# A nanobody against a 2Fe-2S cluster binding protein

A surface rich in charged side chains and exposed backbone is awkward to bind, because every polar group a binder covers must give up water and find a new partner. Our site, on a 2Fe-2S iron-sulfur cluster binding domain-containing protein from Actinomycetes, poses this problem. It spans a strand where leucines sit between acidic residues, an adjoining loop, and a short helix bearing arginines and glutamates.

The target sequence is: MAIVTVDPSGEEIYLPADQTVLGGLYAAGYAYTIGCRRGGCGVCKVDLLEGGVTYDHPVADDVLSREERQEGVCLTCRAVPDGDITVRFRSGSLRLVQPLLRSLNEKSRLQAAASAPQPKE

The starting nanobody is: QVQLQESGGGLVQTGGSLRLSCKASGRTSSIARMAWSRQAPGKQREFVASITWIKGRAYYSGSVKGRFTVSRDNAKETVYLQMNDLKPEDSAVYYCAATVLPERGYNFEYPPYWGRGTQVTVSS

Structure prediction before any mutation:
Amino acid sequence: MAIVTVDPSGEEIYLPADQTVLGGLYAAGYAYTIGCRRGGCGVCKVDLLEGGVTYDHPVADDVLSREERQEGVCLTCRAVPDGDITVRFRSGSLRLVQPLLRSLNEKSRLQAAASAPQPKE
Amino acid sequence: QVQLQESGGGLVQTGGSLRLSCKASGRTSSIARMAWSRQAPGKQREFVASITWIKGRAYYSGSVKGRFTVSRDNAKETVYLQMNDLKPEDSAVYYCAATVLPERGYNFEYPPYWGRGTQVTVSS
């Protein structure tokens, strides 16, 4: 599991284990621009300010280039957090569309924080 | 493998300054991003600043923006954190982290590597 912090708003979004950044945002009640579900469009790119992500399967260079990866560009539709991360969206494309889901996610975040063991690295 | 060693921590009075260093060693050619995080007792670790290795783009948390400056020296394989106008709430263990992108292998990012941390204590 992981906490995704969205800069600059400071929103903290709980992600269950093995969930992509984009999938977790959708589950928490947010939406992106149309077409950003499989990583072929480029609109799901964000800046990874801290933390790491993994990609379970290869990402084509014309979708996320090596230079973009070197500069910390994260493809949210494919990236799975490896621990807590901080991301900055490049535009105002993230909208809260389902406030009930956001409220349930916040409950889950607070429950996880209250019972989380100290991380070992 | 990348190994990180922080230094420069210590005790300083409110309003003072410190400069932290993080020396990277090992397979450093693949470093994509260096970051500073901090953790105070009883609190979660929080992001402080990061810098991209090649282009040198810096990012700051809101709590330190305007007071802290991150920089890097690629030839020395070192990242720095200049901390000015220090406040008691800046007291924490400061950790250096490196995110590595392998020179081969197009599609995987390795997990971040972490240093052991350096204590910063700001007295009032």
């Amino acid at each position: 599991m992981a906490i995704v912090t969205v800069d600059p708003s400071g929103e903290e979004i709980y992600l269950p284990a093995d969930q992509t950044v984009l999938g977790g945002l959708y589950a928490a009640g947010y939406a992106y621009t149309i077409g950003c579900r499989r990583g072929g469009c480029g609109v799901c790119k964000v800046d990874l300010l801290e933390g790491g992500v993994t990609y379970d399967h290869p990402v084509a260079d014309d979708v996320l280039s090596r230079e973009e990866r070197q500069e910390g560009v994260c493809l949210t539709c494919r990236a799975v957090p490896d621990g807590d991360i901080t991301v900055r969206f490049r535009s105002g494309s993230l909208r809260l569309v389902q406030p009930l889901l956001r409220s349930l996610n916040e409950k889950s975040r607070l429950q996880a924080a209250a019972s989380a063991p100290q991380p070992k690295e | 493998q990348v190994q990180l060693q922080e230094s420069g921590g210590g005790l300083v009075q409110t309003g003072g300054s410190l400069r932290l260093s993080c020396k990277a060693s090992g397979r450093t050619s693949s470093i994509a991003r260096m970051a500073w995080s901090r953790q105070a007792p009883g609190k979660q670790r929080e992001f402080v600043a990061s810098i991209t290795w090649i282009k040198g783009r810096a990012y700051y948390s809101g709590s330190v923006k305007g007071r802290f400056t991150v920089s890097r020296d690629n030839a020395k394989e070192t990242v720095y954190l200049q901390m000015n106008d220090l406040k008691p709430e800046d007291s924490a263990v400061y950790y250096c982290a490196a995110t590595v992108l392998p020179e081969r292998g197009y599609n995987f990012e390795y997990p971040p590597y972490w240093g052991r941390g350096t204590q910063v204590t700001v007295s009032s």

All structures here are predicted, and changes in binding are judged by a model's scoring of the interface, with nothing measured at the bench. Residues are numbered sequentially along each chain, without an antibody scheme. Each candidate is made from the template, the best design so far.

## CDR1 and CDR3 along the helix and loop

The first candidate changes alanine 35 to isoleucine in CDR1 and glutamate 109 to phenylalanine in CDR3. Ala35 has no consistent partner, while Glu109 forms a salt bridge with the target's Arg69. The pair underperforms in silico and is dropped. The model cannot place this nanobody with confidence, so we cannot tell whether bulk at 35 or the aromatic ring at 109 is responsible.

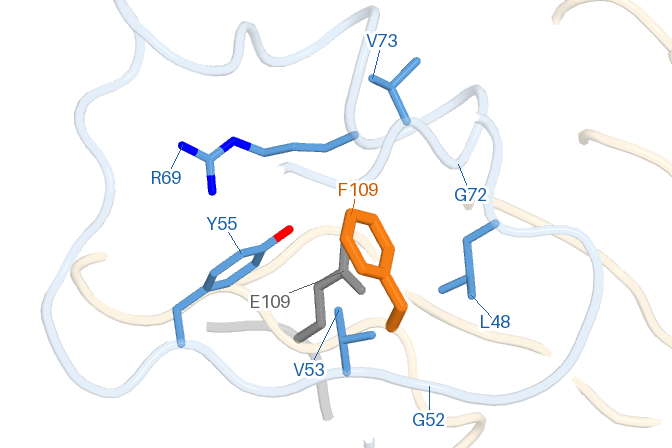
Glutamate 109 to phenylalanine, with the old side chain gray, the new one orange, and target residues including Val53, Tyr55 and Arg69 blue. Here and below, any dashes link polar atoms that lie close in one sampled model; the text goes by what most predictions agree on, which may be fewer bonds.

Next comes tyrosine 106 to tryptophan in CDR3. The tyrosine rests on the target's Val59, hydrogen bonds to its Leu64 backbone, and bonds through its own backbone to target Arg69. Predicted binding is essentially unchanged, and the template stays. Tryptophan lies against the target's Tyr55, Pro58, Val59 and Arg69 but lacks the Leu64 bond, so broader packing may simply offset the missing hydroxyl.

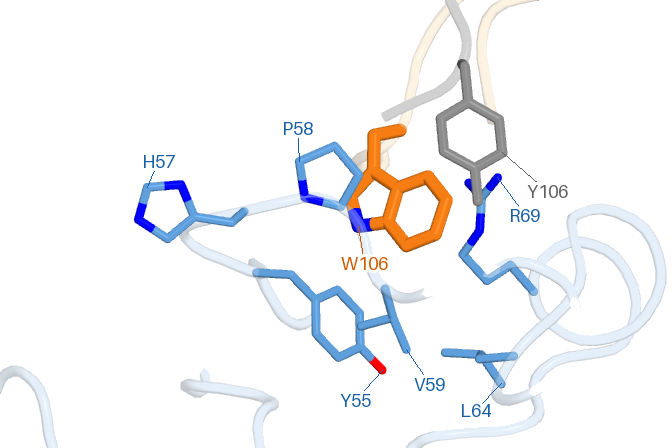
Tyrosine 106 to tryptophan near target Tyr55, Pro58, Val59 and Arg69, with the old binder laid onto the new pose.

Another candidate combines arginine 33 to proline in CDR1 with tyrosine 106 to aspartate. Arg33 bonds to the target's Leu48 backbone and leans on its Leu49, while Tyr106 has the contacts just described. This is predicted to strengthen binding and becomes the template. Pro33 meets target Gly72, Asp106 has no stable partner, and the nanobody shifts. Its Ala35, Gln44 and Ser50 gain contacts with the target's Glu50, Arg109 and Leu49 respectively, while its Leu101 and Pro102 lose their bonds to target Arg66. The new seating probably explains the gain, which cannot be assigned to either mutation alone.

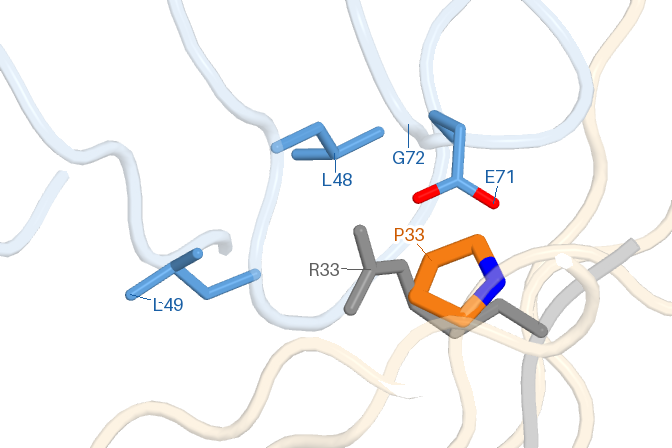
Arginine 33 to proline beside target Leu48, Leu49, Glu71 and Gly72.

Proline 102 to glutamate alters a CDR3 residue that now only grazes the target's Arg66. The candidate is superior by the score and is carried forward. Glu102 makes no lasting contact, but the binder's Asn107 now bonds to the target's Tyr55 backbone, and its Phe108 settles against target Arg69. Binder Pro33 moves from target Gly72 to Leu49, and packing against target Gln70 is lost. Removing the proline ring plausibly frees CDR3 to follow the target's loop.

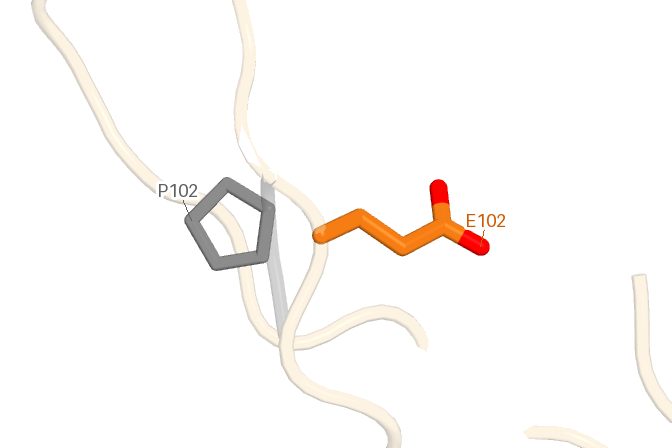
Proline 102 to glutamate, with no target residue near enough to draw.

Further along CDR3, glutamate 109 to threonine comes with proline 111 to alanine. Glu109 by now merely brushes the target's Val53 and Thr54, and Pro111 has no regular contact. The pair outperforms the template in silico and replaces it. Thr109 sits against target Thr54, and the binder's Tyr110 and Pro112 gain packing with target Val73 and Asp82, although its Ser50 loses a bond to the target's Leu49 backbone. The mutations flank Tyr110 and may together help it seat.

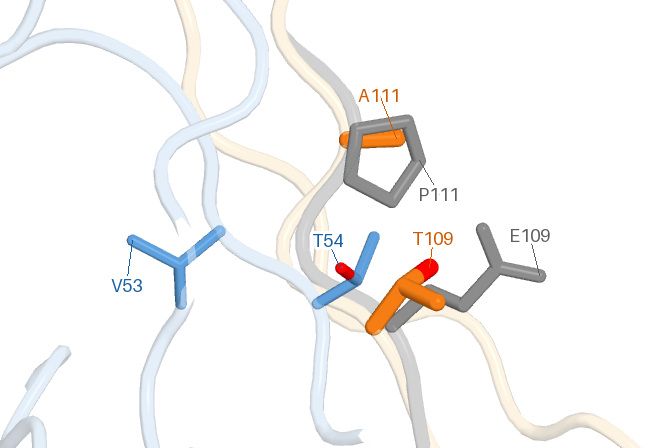
Glutamate 109 to threonine and proline 111 to alanine, with target Val53 and Thr54.

The following candidate takes aspartate 106 to tyrosine and tyrosine 110 to histidine. Asp106 now lies against the target's Pro58. Tyr110 nestles among target Leu48, Gly52, Val53, Arg69, Gly72 and Val73, pairing backbone to backbone with Val53 and bonding to the backbones of Arg69 and Val73. Predicted binding is about the same, and neither mutation is kept. Tyr106 skims Pro58, while His110 retains the bonds to target Val53 and Arg69 with less packing. A smaller polar ring seems able to do much of the job, at least in this pairing.

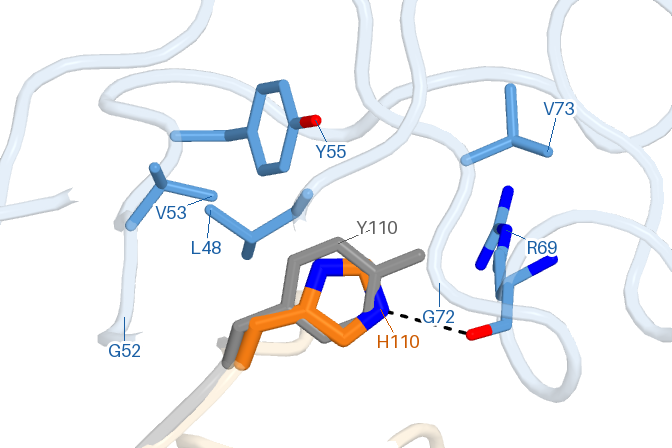
Tyrosine 110 to histidine among target Leu48, Val53, Arg69 and Val73.

## The charged face of the helix

In CDR2, threonine 52 to aspartate replaces a residue that touches and hydrogen bonds to the target's Glu71. By the model, this candidate is far less likely to bind, and it is discarded. No reliable pose emerges. The likely cause is that a carboxylate, replacing a neutral hydrogen bond donor, would repel the glutamate at close range.

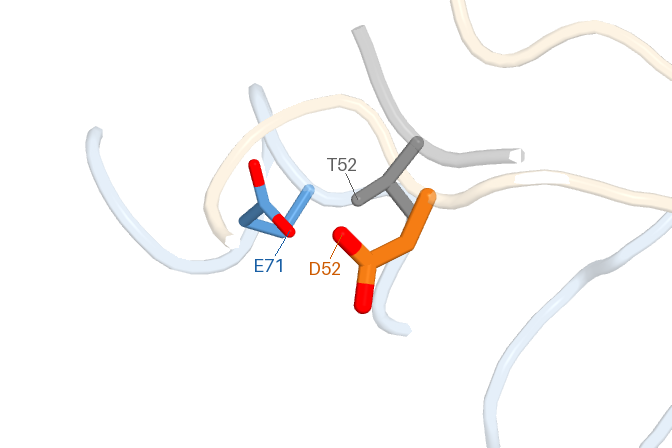
Threonine 52 to aspartate beside target Glu71, with the variant laid onto the earlier design's pose.

Back in CDR3, glutamate 103 to lysine is paired with phenylalanine 108 to methionine. Glu103 forms a salt bridge with the target's Arg66, and Phe108 lies across target Tyr55, Val59, Leu64 and Arg69. The candidate is roughly level by the score, so the template stands. Lys103 finds no partner, Met108 keeps only Arg69, and binder Ser50 regains its bond to the target's Leu49 backbone. An exposed salt bridge may be worth little, but the contacts do not explain why the lost packing is tolerated.

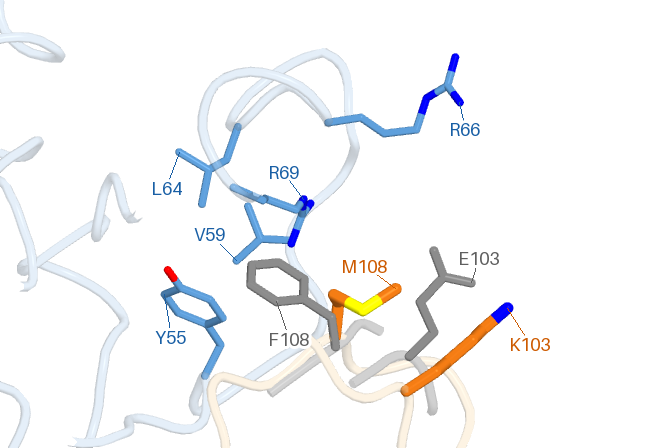
Phenylalanine 108 to methionine and glutamate 103 to lysine, with target Tyr55, Val59, Leu64, Arg66 and Arg69.

## The strand and the neighbouring end of the helix

Threonine 99 to histidine changes a residue at the base of CDR3 that bonds to the target's Gly51 backbone. Predicted binding is sharply reduced, and threonine stays. Histidine makes the same bond, but the binder's Ala35, Gln44 and Ser50 lose their contacts with target Glu50, Arg109 and Leu49, while new ones form around target Glu71 and Gly72. The larger ring appears to tilt the nanobody away from the strand.

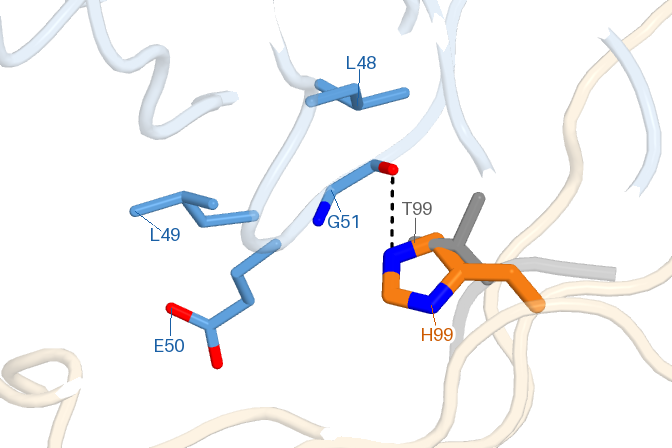
Threonine 99 to histidine beside target Leu48, Leu49, Glu50 and Gly51.

In CDR1, serine 30 to phenylalanine enlarges a residue that only just reaches the target's Gln70. It makes no clear difference in silico and is not adopted. The ring does rest on Gln70, but covering a flexible polar side chain at the rim probably earns little.

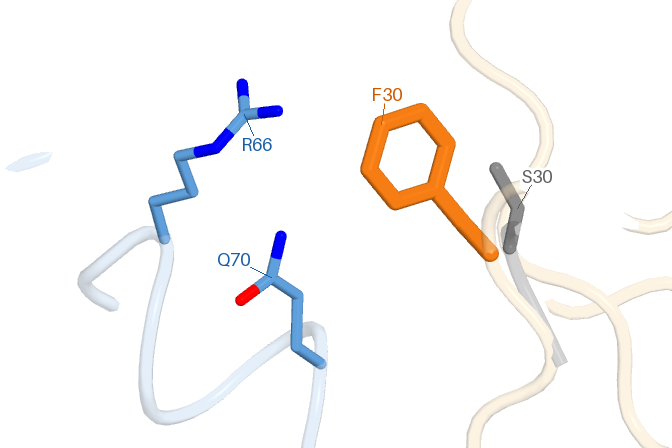
Serine 30 to phenylalanine near target Arg66 and Gln70.

Proline 33 to glutamine is then tried with serine 50 to tryptophan in CDR2. Pro33 lightly touches the target's Leu48, Leu49 and Gly72, and Ser50 sits against that Leu49. The candidate is about as likely to bind, by the model, and the template is retained. Both new residues bond to the target's Leu48 backbone, Trp50 covers target Asp47 and Leu49, and binder Arg57 gains salt bridges to target Asp47 and Glu71. Contacts with the target's Glu50 and Arg109 are lost, which may cancel these gains.

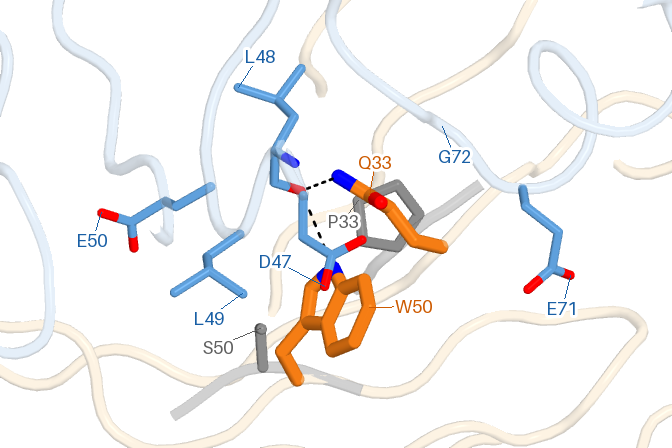
Proline 33 to glutamine and serine 50 to tryptophan, with target Asp47 through Glu50, Glu71 and Gly72.

Lysine 55 to serine in CDR2 accompanies aspartate 106 to glutamate. Lys55 lies along the target's Glu71 and bonds to it through the backbone, while Asp106 touches target Pro58. Predicted binding holds steady, and neither is carried forward. Ser55 keeps the backbone bond and adds one from its hydroxyl, as binder Thr52 loses its own bond to Glu71. Glu106 scarcely reaches Pro58. One neutral donor seemingly substitutes for another.

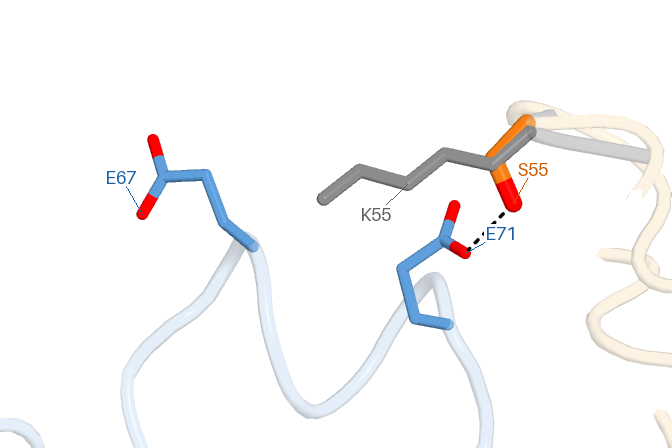
Lysine 55 to serine beside target Glu67 and Glu71.

Serine 50 to tyrosine puts a ring where the small side chain meets the target's Leu49. It is far inferior by the score and is rejected. Tyr50 keeps that contact and bonds to the target's Glu71 backbone, but the binder's Gln44, Tyr110 and Pro112 lose contacts with target Arg109, Gly52 and Asp82. The local fit may come at the expense of the overall seating. Size alone cannot be the reason, since tryptophan is tolerated here alongside Gln33.

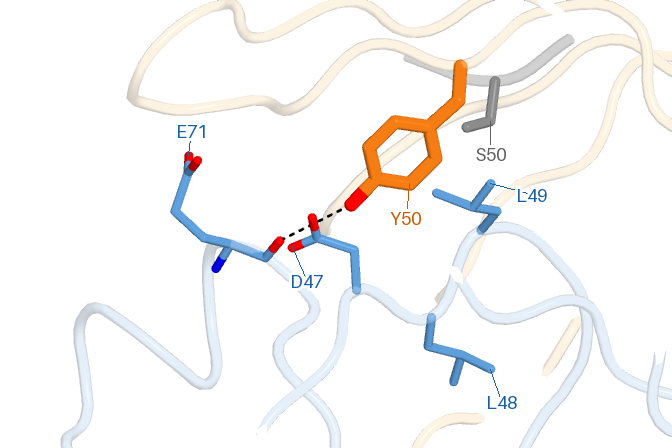
Serine 50 to tyrosine with target Asp47, Leu48, Leu49 and Glu71.

## CDR3 and CDR1 against the loop and strand

Threonine 109 to glutamine lengthens the CDR3 residue lying on the target's Thr54. The candidate performs much like the template in silico and is set aside. Glutamine makes the same contact, suggesting that either neutral polar side chain serves.

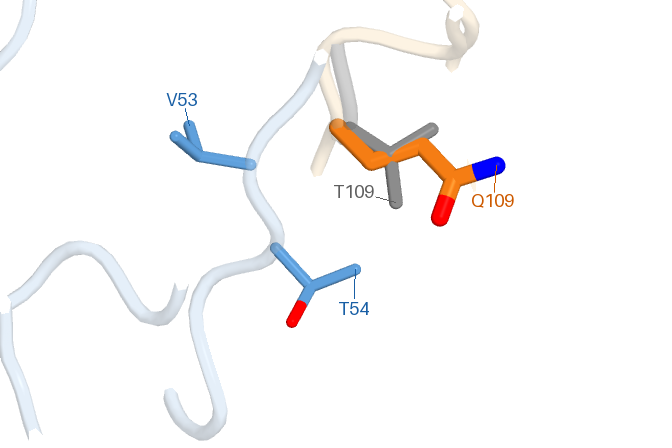
Threonine 109 to glutamine beside target Val53 and Thr54.

Alanine 97 to serine adds a hydroxyl at the start of CDR3, where the alanine has only glancing contact with the target's Glu50. Predicted binding is effectively unchanged, and alanine remains. Serine is just as marginal, and its hydroxyl apparently finds no bond to the glutamate.

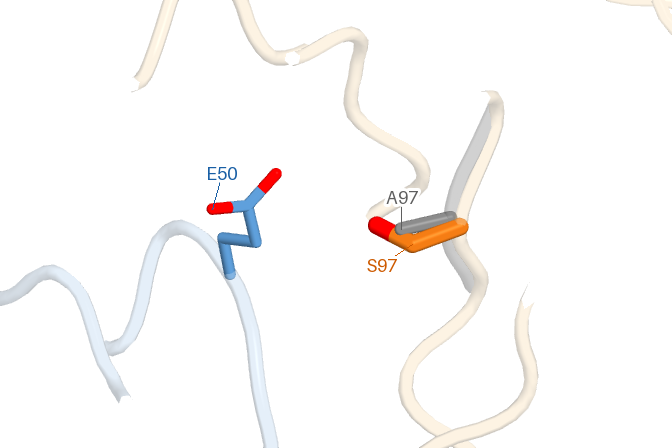
Alanine 97 to serine near target Glu50.

Proline 33 to arginine with aspartate 106 to tyrosine restores two starting residues. Pro33 brushes the target's Leu48, Leu49 and Gly72, and Asp106 rests on target Pro58. The result is comparable by the score, leaving the template in place. Arg33 forms a salt bridge with target Asp47 and bonds to the target's Leu48 and Glu71 backbones, while Tyr106 lies on Pro58. Other contacts are traded, including the loss of binder Lys55's bond to Glu71. The earlier advantage of proline and aspartate thus seems to depend on context, perhaps fading once CDR3 has been remodelled.

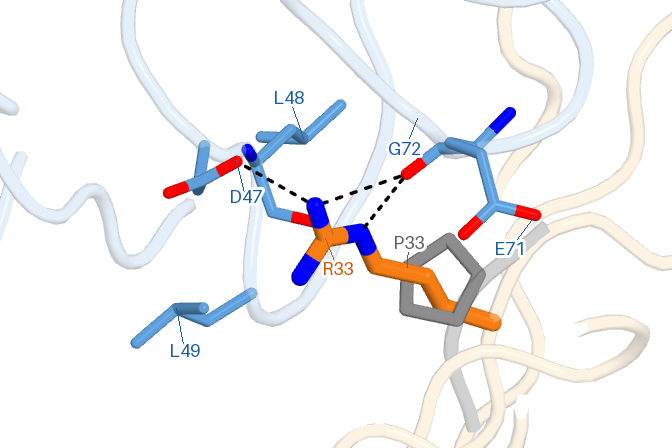
Proline 33 to arginine with target Asp47, Leu48, Leu49, Glu71 and Gly72.

## The interface as a whole

The best design carries arginine 33 to proline, proline 102 to glutamate, tyrosine 106 to aspartate, glutamate 109 to threonine and proline 111 to alanine. Its predicted binding is greatly improved over the start, and its interface is modelled with confidence.

Its sequence is: QVQLQESGGGLVQTGGSLRLSCKASGRTSSIAPMAWSRQAPGKQREFVASITWIKGRAYYSGSVKGRFTVSRDNAKETVYLQMNDLKPEDSAVYYCAATVLEERGDNFTYAPYWGRGTQVTVSS

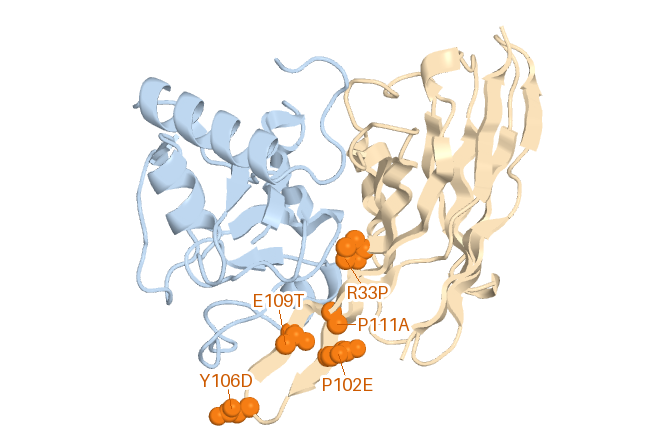
The whole final complex, with the target pale blue, the binder pale orange, and side chains that differ from the start as orange spheres.

The predictions favor a CDR3 that lies along the target's loop and satisfies its backbone. The binder's Thr99, Asn107 and Tyr110 bond to target Gly51, Tyr55 and Val53 respectively. Binder position 110 suits a ring that can hydrogen bond, 108 a hydrophobic side chain against target Arg69, and 109 a neutral polar one. Gains accompany the removal of CDR3 prolines that hardly touch the target, so loop shape probably matters more than added contacts.

Across the strand, the binder's Phe47, Ser50 and Tyr59 cover target Leu49, while its Ala35, Ser37 and Trp114 surround target Glu50 and its Gln44 reaches target Arg109. At the helix, the predictions favor a neutral donor such as binder Thr52 facing target Glu71. They disfavor aspartate at binder position 52, histidine at 99, tyrosine alone at 50, and isoleucine 35 together with phenylalanine 109. Extra bulk at rim positions 30 and 106 brings no predicted benefit.